# Nanobody mutants against a DUF7683 domain-containing protein

The target was a DUF7683 domain-containing protein from Gammaproteobacteria: MIFSVMGFHPGRDELVFEHGISLSVADLTPVMQWTNTNECIGVDFRLTAAQALEIERLASVVFPEGLDLYLTSSG

The starting nanobody, numbered sequentially along its chain, was: QLQLVESGGGLVQAGGSLRLSCTASGSTRIMGWFRQGPGKEREFVASINVYTGSTYYVDSVKGRFTISRDNAKNTLYLQMNSLKSEDTAVYYCAAIGRGHRANYDHWGKGTRVTVSS

Computed backbone of the complex, before any changes:
Amino acid sequence: MIFSVMGFHPGRDELVFEHGISLSVADLTPVMQWTNTNECIGVDFRLTAAQALEIERLASVVFPEGLDLYLTSSG
Amino acid sequence: QLQLVESGGGLVQAGGSLRLSCTASGSTRIMGWFRQGPGKEREFVASINVYTGSTYYVDSVKGRFTISRDNAKNTLYLQMNSLKSEDTAVYYCAAIGRGHRANYDHWGKGTRVTVSS
Repeated sequence: MIFSVMGFHPGRDELVFEHGISLSVADLTPVMQWTNTNECIGVDFRLTAAQALEIERLASVVFPEGLDLYLTSSG
Repeated sequence: QLQLVESGGGLVQAGGSLRLSCTASGSTRIMGWFRQGPGKEREFVASINVYTGSTYYVDSVKGRFTISRDNAKNTLYLQMNSLKSEDTAVYYCAAIGRGHRANYDHWGKGTRVTVSS
């Protein structure tokens, strides 16, 4: 399972940022507060500011400011 | 209001193939296929991220089913090969619409697939 973060300008329907993150389901579970691993399959998640900041810290990345950010997966 | 319209279901012999289609009337972030077999709960089959093209499949269909999308036609496909009797179900197109919600909140009426031995 591979995770990435997508970014959109608020109110816009155009993807302007995408970056893969080297975090596992186990790494993300406390950030996302998932109760089982199936919650992340086939969906995306709008990130709060706190969640985005924690993902930046855990993955050693910096996301562009001013975007609506979504966590997505593939596998 | 997003509408999803499935087609392509039918009767097919085991080992055969079908292609399901689903046309969406508006913007989506993720589209997917679910199915409900006789006496079973609805289950996830496959999904595609509209923006990245990334796909996900349930293990029981990997290597046999292929999800794809035609962006110009706003149409989702499910190519089903090597069909088995256990694939018999009503297949539903579903979507995660535009906005901040993280769940499938738009559903088609379904198309029936029957796999005969």

All structures and effects on binding came from computational prediction, so they are presumably reasonable estimates, but none was measured.

1. The first mutant carried Y56W, at a nanobody tyrosine that lay against target residues M1, I41, S74 and G75. The mutation was predicted to strengthen binding, and this became the best design so far. Tryptophan kept those neighbours, reached the target's G42 and S73 as well, and hydrogen-bonded to both the backbone and side chain of S73. Its larger ring system probably covered this patch more fully while still offering a polar group.

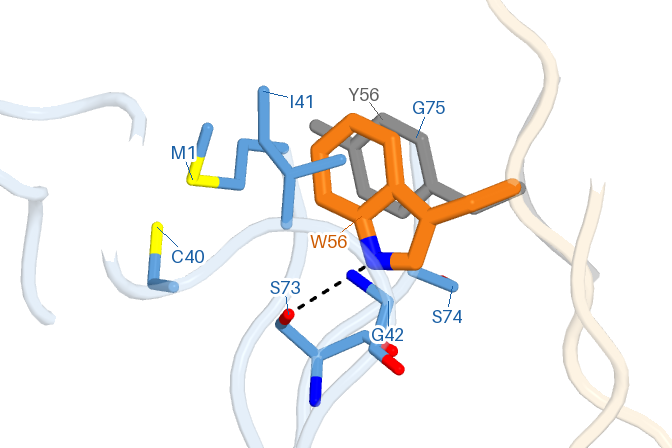
Y56W is shown with the old side chain in gray, the new one in orange, and target residues including M1, I41, G42 and S73 in blue. The close-ups each come from a single predicted structure, whose polar contacts are dashed; some don't hold up in repeat predictions, and the text doesn't count them.

2. With W56 in place, Y104L replaced a tyrosine that rested on the target's G42 and V43 and hydrogen-bonded to the G42 backbone. Predicted binding was far weaker, and Y104 stayed. No reliable bound arrangement emerged, so the leucine's contacts could not be read. Leucine is hydrophobic but has neither a flat ring nor a hydroxyl, which suggested that this target loop needed more than a greasy neighbour.

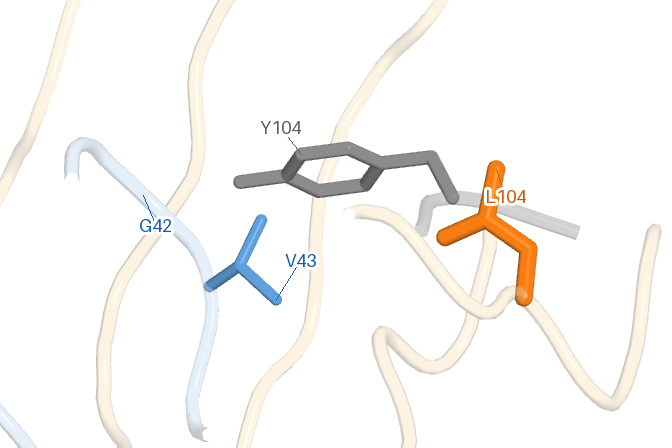
Y104L is shown beside target residues G42 and V43.

3. N49P put proline in place of an asparagine that formed a hydrogen bond with the target's T72. It was expected to reduce affinity greatly and was dropped. The mutant could not be placed on the target with any certainty. Proline lacks a polar side chain and also constrains the backbone, so the cause could have been the missing bond, a distorted binding loop, or both.

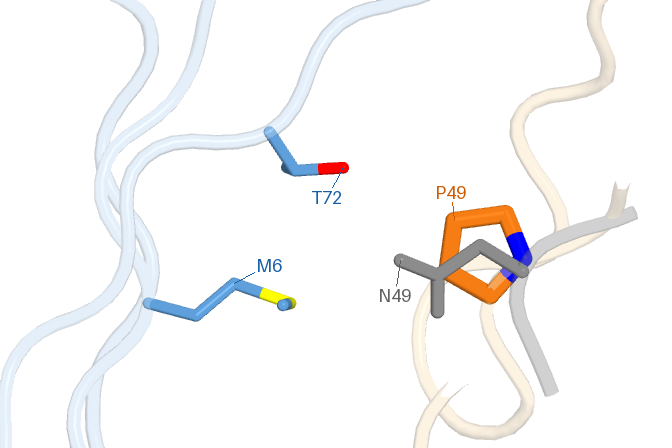
N49P appears with target residues M6 and T72.

4. Y104N exchanged the tyrosine on the target's G42 and V43 for a small polar residue. This was predicted to weaken binding severely, so the tyrosine was retained. The modelled complex was too uncertain to interpret. Asparagine can donate a hydrogen bond, but it was probably too short to reach the G42 backbone from the same position, and it offered little surface to replace the ring.

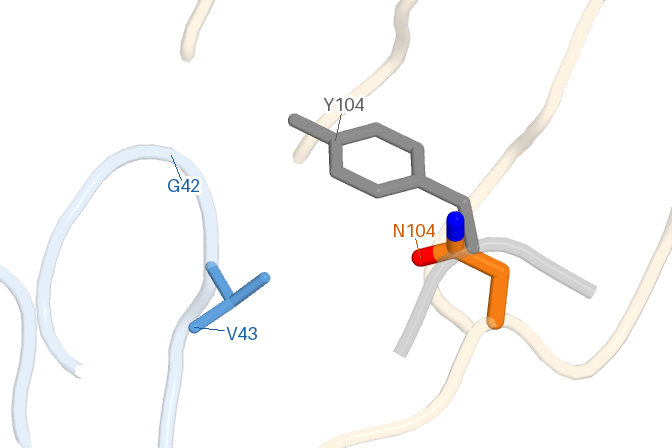
Target residues G42 and V43 are drawn around Y104N.

5. In I96W, an isoleucine touching the target's V43 became tryptophan. Predicted binding fell sharply, and the mutation was discarded. There was no dependable pose to inspect, but crowding was a plausible explanation. A rigid double ring needs much more room than isoleucine, and forcing it in beside V43 could have pushed the neighbouring contacts apart.

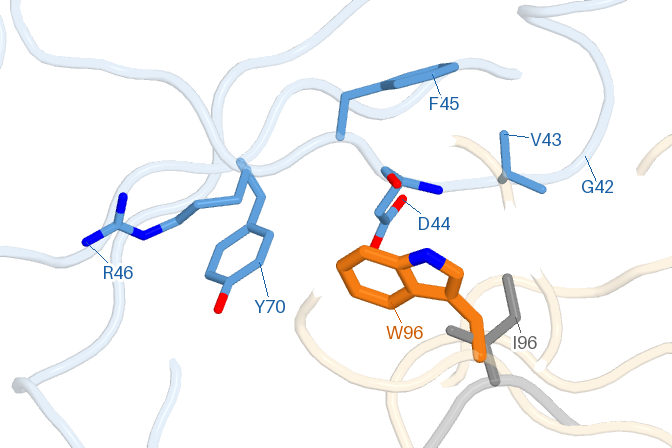
I96W is shown among target residues G42, V43, D44, F45, R46 and Y70.

6. T52Y introduced an aromatic ring where threonine sat against the target's M6. A large loss of affinity was expected, and T52 remained. The prediction did not settle on a trustworthy complex. Tyrosine may simply have been too long for a place where compact threonine already met the target surface.

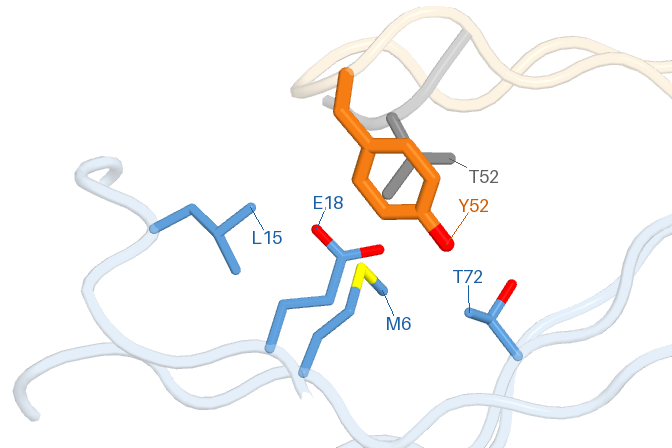
T52Y appears with target residues M6, L15, E18 and T72.

7. T55N altered a residue whose backbone hydrogen-bonded to the backbone of the target's G75. Predicted binding was about the same, so the best design so far kept threonine. Asparagine only grazed target residues S74 and G75, while the nanobody's R29 gained packing against the target's D44. Because the original contact ran through the main chain, the identity of this side chain probably mattered little.

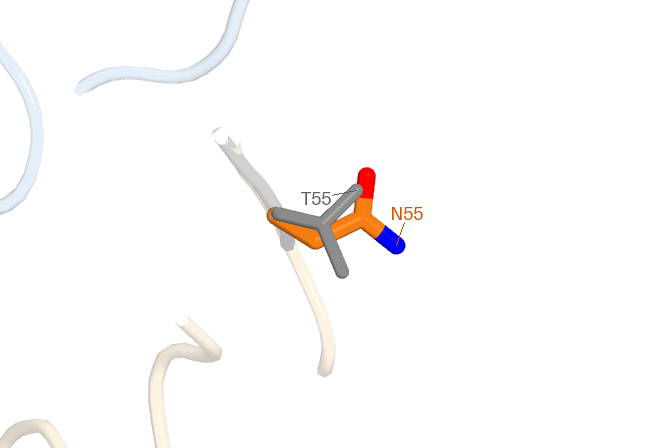
T55N is shown with no target residue near enough to be drawn.

8. I30K placed lysine where isoleucine nestled against the target's G42, V43 and D44. The mutation was predicted to weaken binding greatly and was not kept. No credible binding geometry came out of the prediction. Although a positive charge near D44 might look attractive, this site probably depended on close nonpolar packing, which a long, flexible, charged side chain would supply poorly.

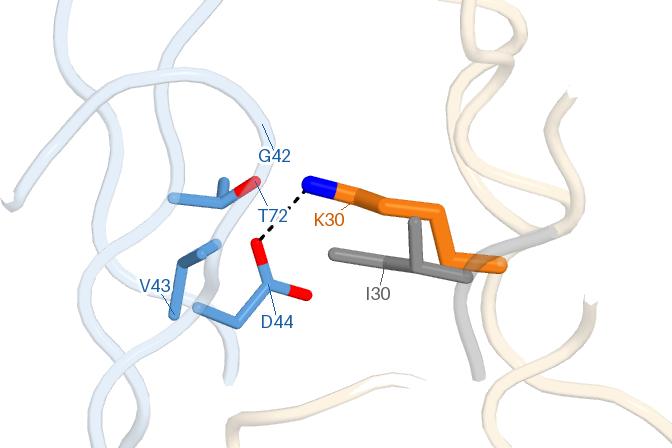
I30K is drawn with target residues G42, V43, D44 and T72.

9. S54G removed the side chain of a serine that only brushed the target's S73 and S74. Predicted binding was far stronger, and G54 joined W56 in the best design so far. Glycine itself made just a glancing contact with S74, but the nanobody's Y51 now also lay against the target's M6. The benefit was therefore probably indirect. Glycine takes up little room and allows backbone angles that other residues resist, which may have let the loop seat better.

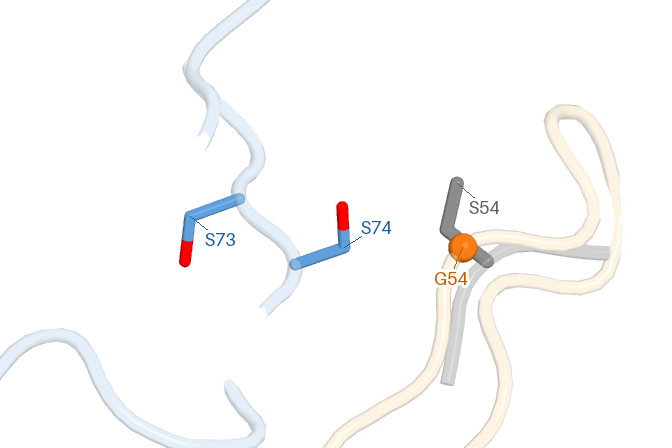
S54G appears beside target residues S73 and S74.

10. G99Y added a large side chain at a glycine that made only faint contact with the target's Y70. Expected affinity was essentially unchanged, and glycine stayed. The tyrosine leaned on target G11 and hydrogen-bonded to its backbone and to D13. Nanobody R29 gained contact with target M6, and nanobody R98 with target F8 and Y70. However, the nanobody's Y51 left M6, and its H100 lost a hydrogen bond to target R46. The gains and losses may have cancelled.

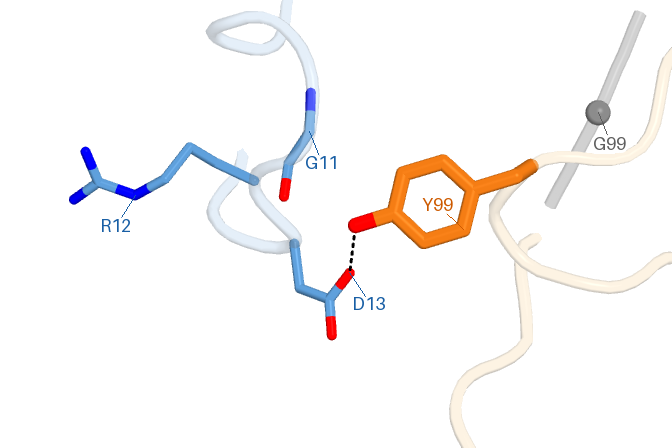
G99Y is shown with target residues G11, R12 and D13.

11. R98G stripped away an arginine that lay against the target's D13 and formed a salt bridge with it. Predicted binding hardly moved, and the mutation was not carried forward. Glycine had no consistent contact with the target. The salt bridge apparently brought little net benefit, as can happen when pairing two charges barely repays the cost of shedding water and immobilising a long side chain.

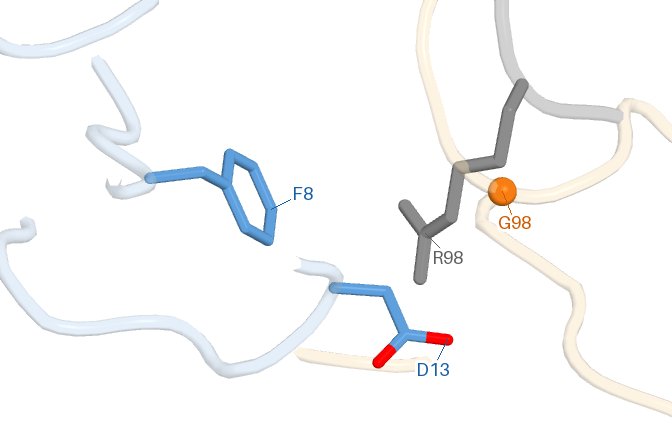
R98G is drawn alongside target residues F8 and D13.

12. I30T swapped the isoleucine resting on the target's V43 and D44 for a smaller, polar, branched residue. It was expected to reduce affinity substantially, so I30 was retained. Threonine hydrogen-bonded to D44, but the packing disappeared, along with the salt bridge from nanobody R29 to D44. The nanobody's Y51 and H100 also lost their respective contacts with target M6 and R46. Together with I30K, this suggested a need for nonpolar bulk that a new hydrogen bond could not replace.

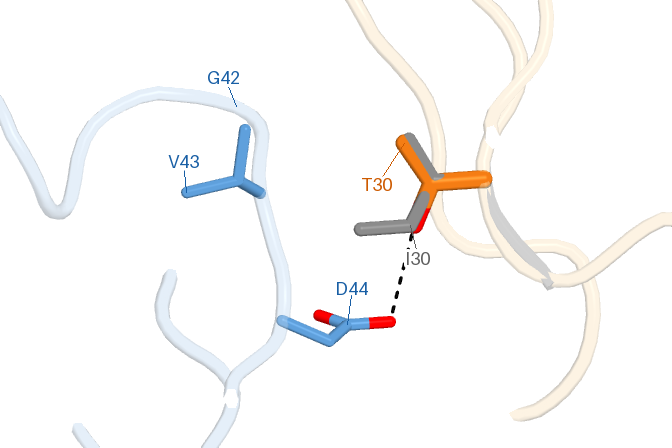
I30T appears with target residues G42, V43 and D44.

13. R29K changed an arginine that formed a salt bridge with the target's D44 and lay against its Y70. Predicted binding was weaker, and arginine stayed. Lysine made both kinds of contact too, so the contacts alone did not explain the difference. Arginine's flat guanidinium group may have paired with the carboxylate and met the aromatic ring in a better geometry than lysine could manage.

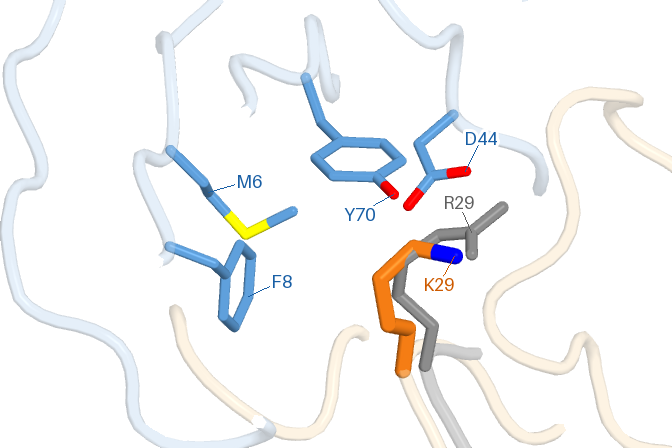
R29K is shown among target residues M6, F8, D44 and Y70.

14. Y104L was tried again, now in the design containing G54, where the tyrosine touched the target's G42 and hydrogen-bonded to its backbone. The mutation was predicted to weaken binding greatly and was rejected. This time there was a pose to examine, and leucine made no lasting contact with the target. Nanobody R98 also lost its packing on target D13, and nanobody H100 its bond to target R46. Leucine seemed unable to span the distance that tyrosine had bridged.

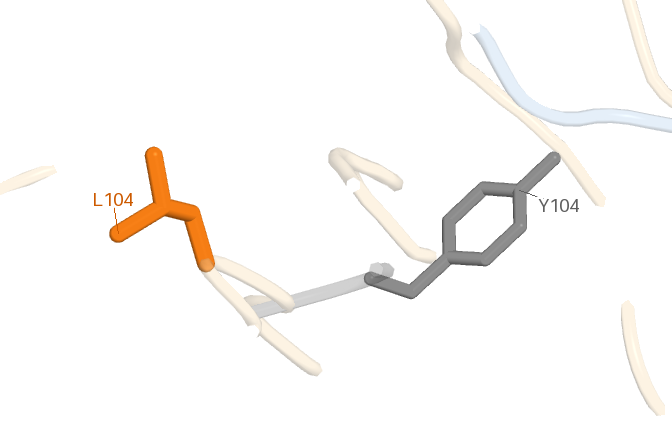
Y104L is shown with the old nanobody laid onto the new pose and no target residue close enough to draw.

15. Y51I replaced a tyrosine that contacted the target's M6, F8, D13 and L15 and hydrogen-bonded to the D13 backbone. Expected affinity dropped steeply, and Y51 was kept. The mutant's position on the target was left unresolved. Tyrosine had suited this mixed patch by presenting a ring to the hydrophobic side chains and a polar group to the backbone, and the shorter isoleucine probably could not do both jobs.

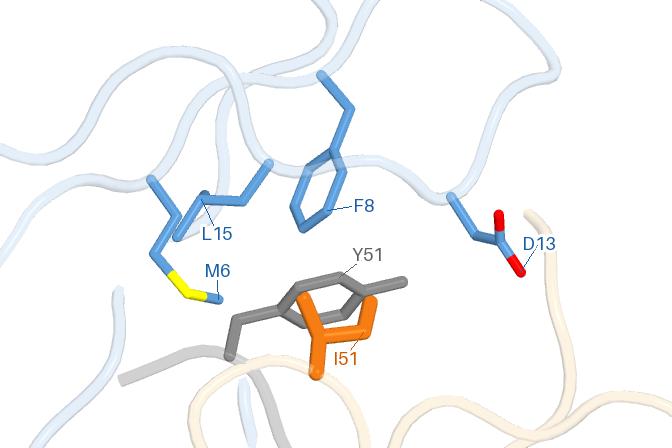
Target residues M6, F8, D13 and L15 are drawn around Y51I.

16. G54T put a branched side chain on the glycine that lightly touched the target's S74. Predicted binding was much weaker, so glycine remained. Threonine made fuller contact with S74, and nanobody S47 gained a hydrogen bond to the target's G42 backbone. In exchange, the nanobody's Y51 lost target M6, its T52 lost target E18, and its T55 lost the backbone bond to target G75. As with serine, a side chain here probably kept the surrounding loop from its best fit.

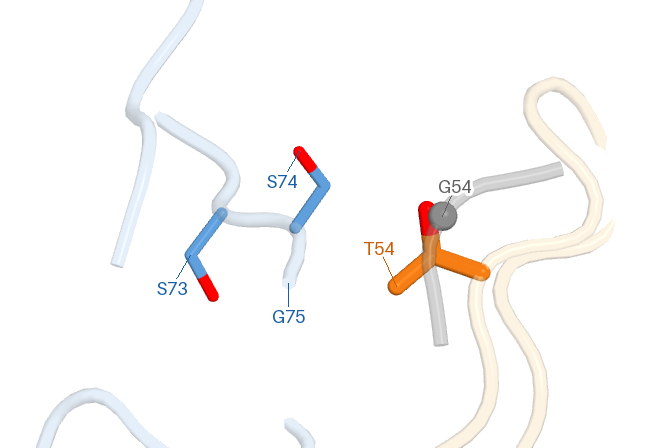
G54T appears beside target residues S73, S74 and G75.

17. Y104G removed the whole side chain of the tyrosine that sat on the target's G42 and bonded to its backbone. This was expected to reduce affinity drastically, and the best design so far was unchanged. No convincing complex was predicted. With leucine, asparagine and glycine all faring poorly, the likeliest reading was that the site needed tyrosine's combination of reach, ring and hydroxyl, although these mutants did not separate those features.

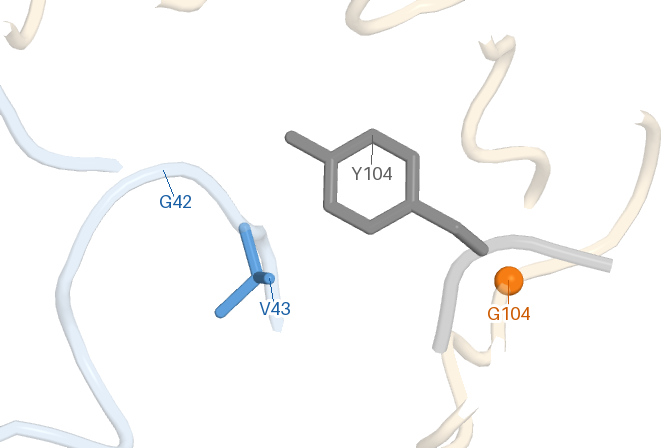
Y104G is drawn with target residues G42 and V43.

18. W56Y restored the starting tyrosine where tryptophan covered the target's M1, I41, G42, S73, S74 and G75 and hydrogen-bonded to S73. Binding was predicted to be far weaker, and W56 stayed. Tyrosine kept most of these contacts, including a hydrogen bond to S73, but lost the packing on G42 and the bond to the S73 backbone. This supported the idea that the larger indole fitted the patch better, with either serine or glycine at nanobody position 54.

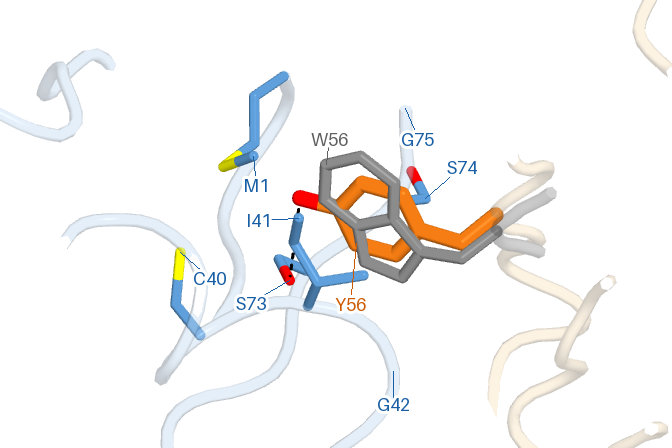
W56Y is shown with target residues including M1, I41, G42, S73, S74 and G75.

19. R98H substituted histidine for the arginine that touched the target's D13 and paired with its charge. The mutation was expected to enhance affinity and was kept. Histidine gave up the salt bridge but stayed against D13 and also packed against the target's F8. Since glycine had done about as well as arginine, the gain plausibly came from a compact ring adding useful packing where the charge had contributed little.

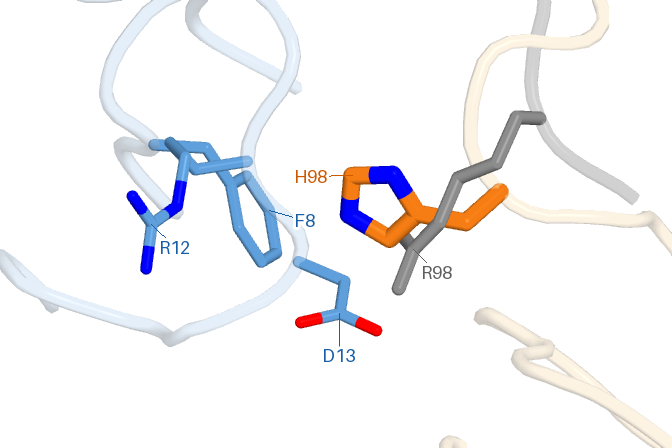
R98H appears with target residues F8, R12 and D13.

The best design overall carried S54G/Y56W/R98H, and its predicted binding was far stronger than that of the starting nanobody: QLQLVESGGGLVQAGGSLRLSCTASGSTRIMGWFRQGPGKEREFVASINVYTGGTWYVDSVKGRFTISRDNAKNTLYLQMNSLKSEDTAVYYCAAIGHGHRANYDHWGKGTRVTVSS

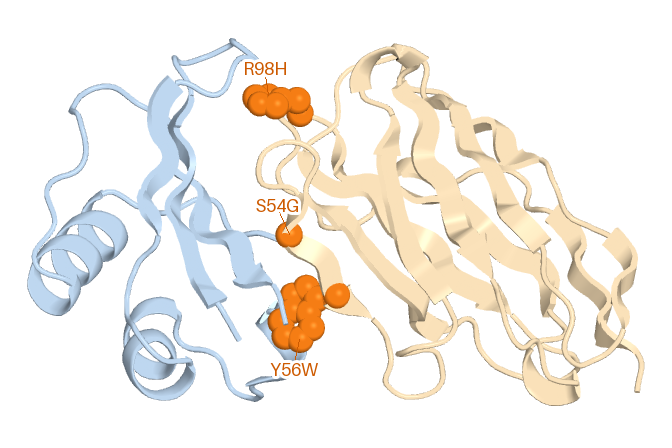
The whole final complex is shown with the target in pale blue, the nanobody in pale orange, and the side chains that differ from the start as orange spheres.

Taken together, the predictions favored a binder with three aromatic anchors, each combining packing with a hydrogen bond to the target's backbone. W56 covered the target patch around M1, I41, G42 and S73 to G75, Y51 met the target's M6, F8, D13 and L15, and Y104 held the target loop at G42 and V43. Around the target's V43, the predictions favored medium-sized nonpolar side chains, supplied by nanobody I30 and I96. They also preferred arginine to lysine at nanobody position 29, facing target D44 and Y70, and retained the compact polar N49 against target T72 and T52 against target M6 and E18.

Elsewhere on the nanobody, glycine did best at position 54, probably by helping its neighbours settle, and histidine did best at 98, beside target F8 and D13. Positions 55 and 99 tolerated the mutations tried without a predicted gain. The predictions argued against smaller replacements for the aromatic anchors, polar or charged residues at 30, large rings at 52 or 96, proline at 49 and a side chain at 54. They also gave no reward for an added contact when established contacts nearby were lost along with it.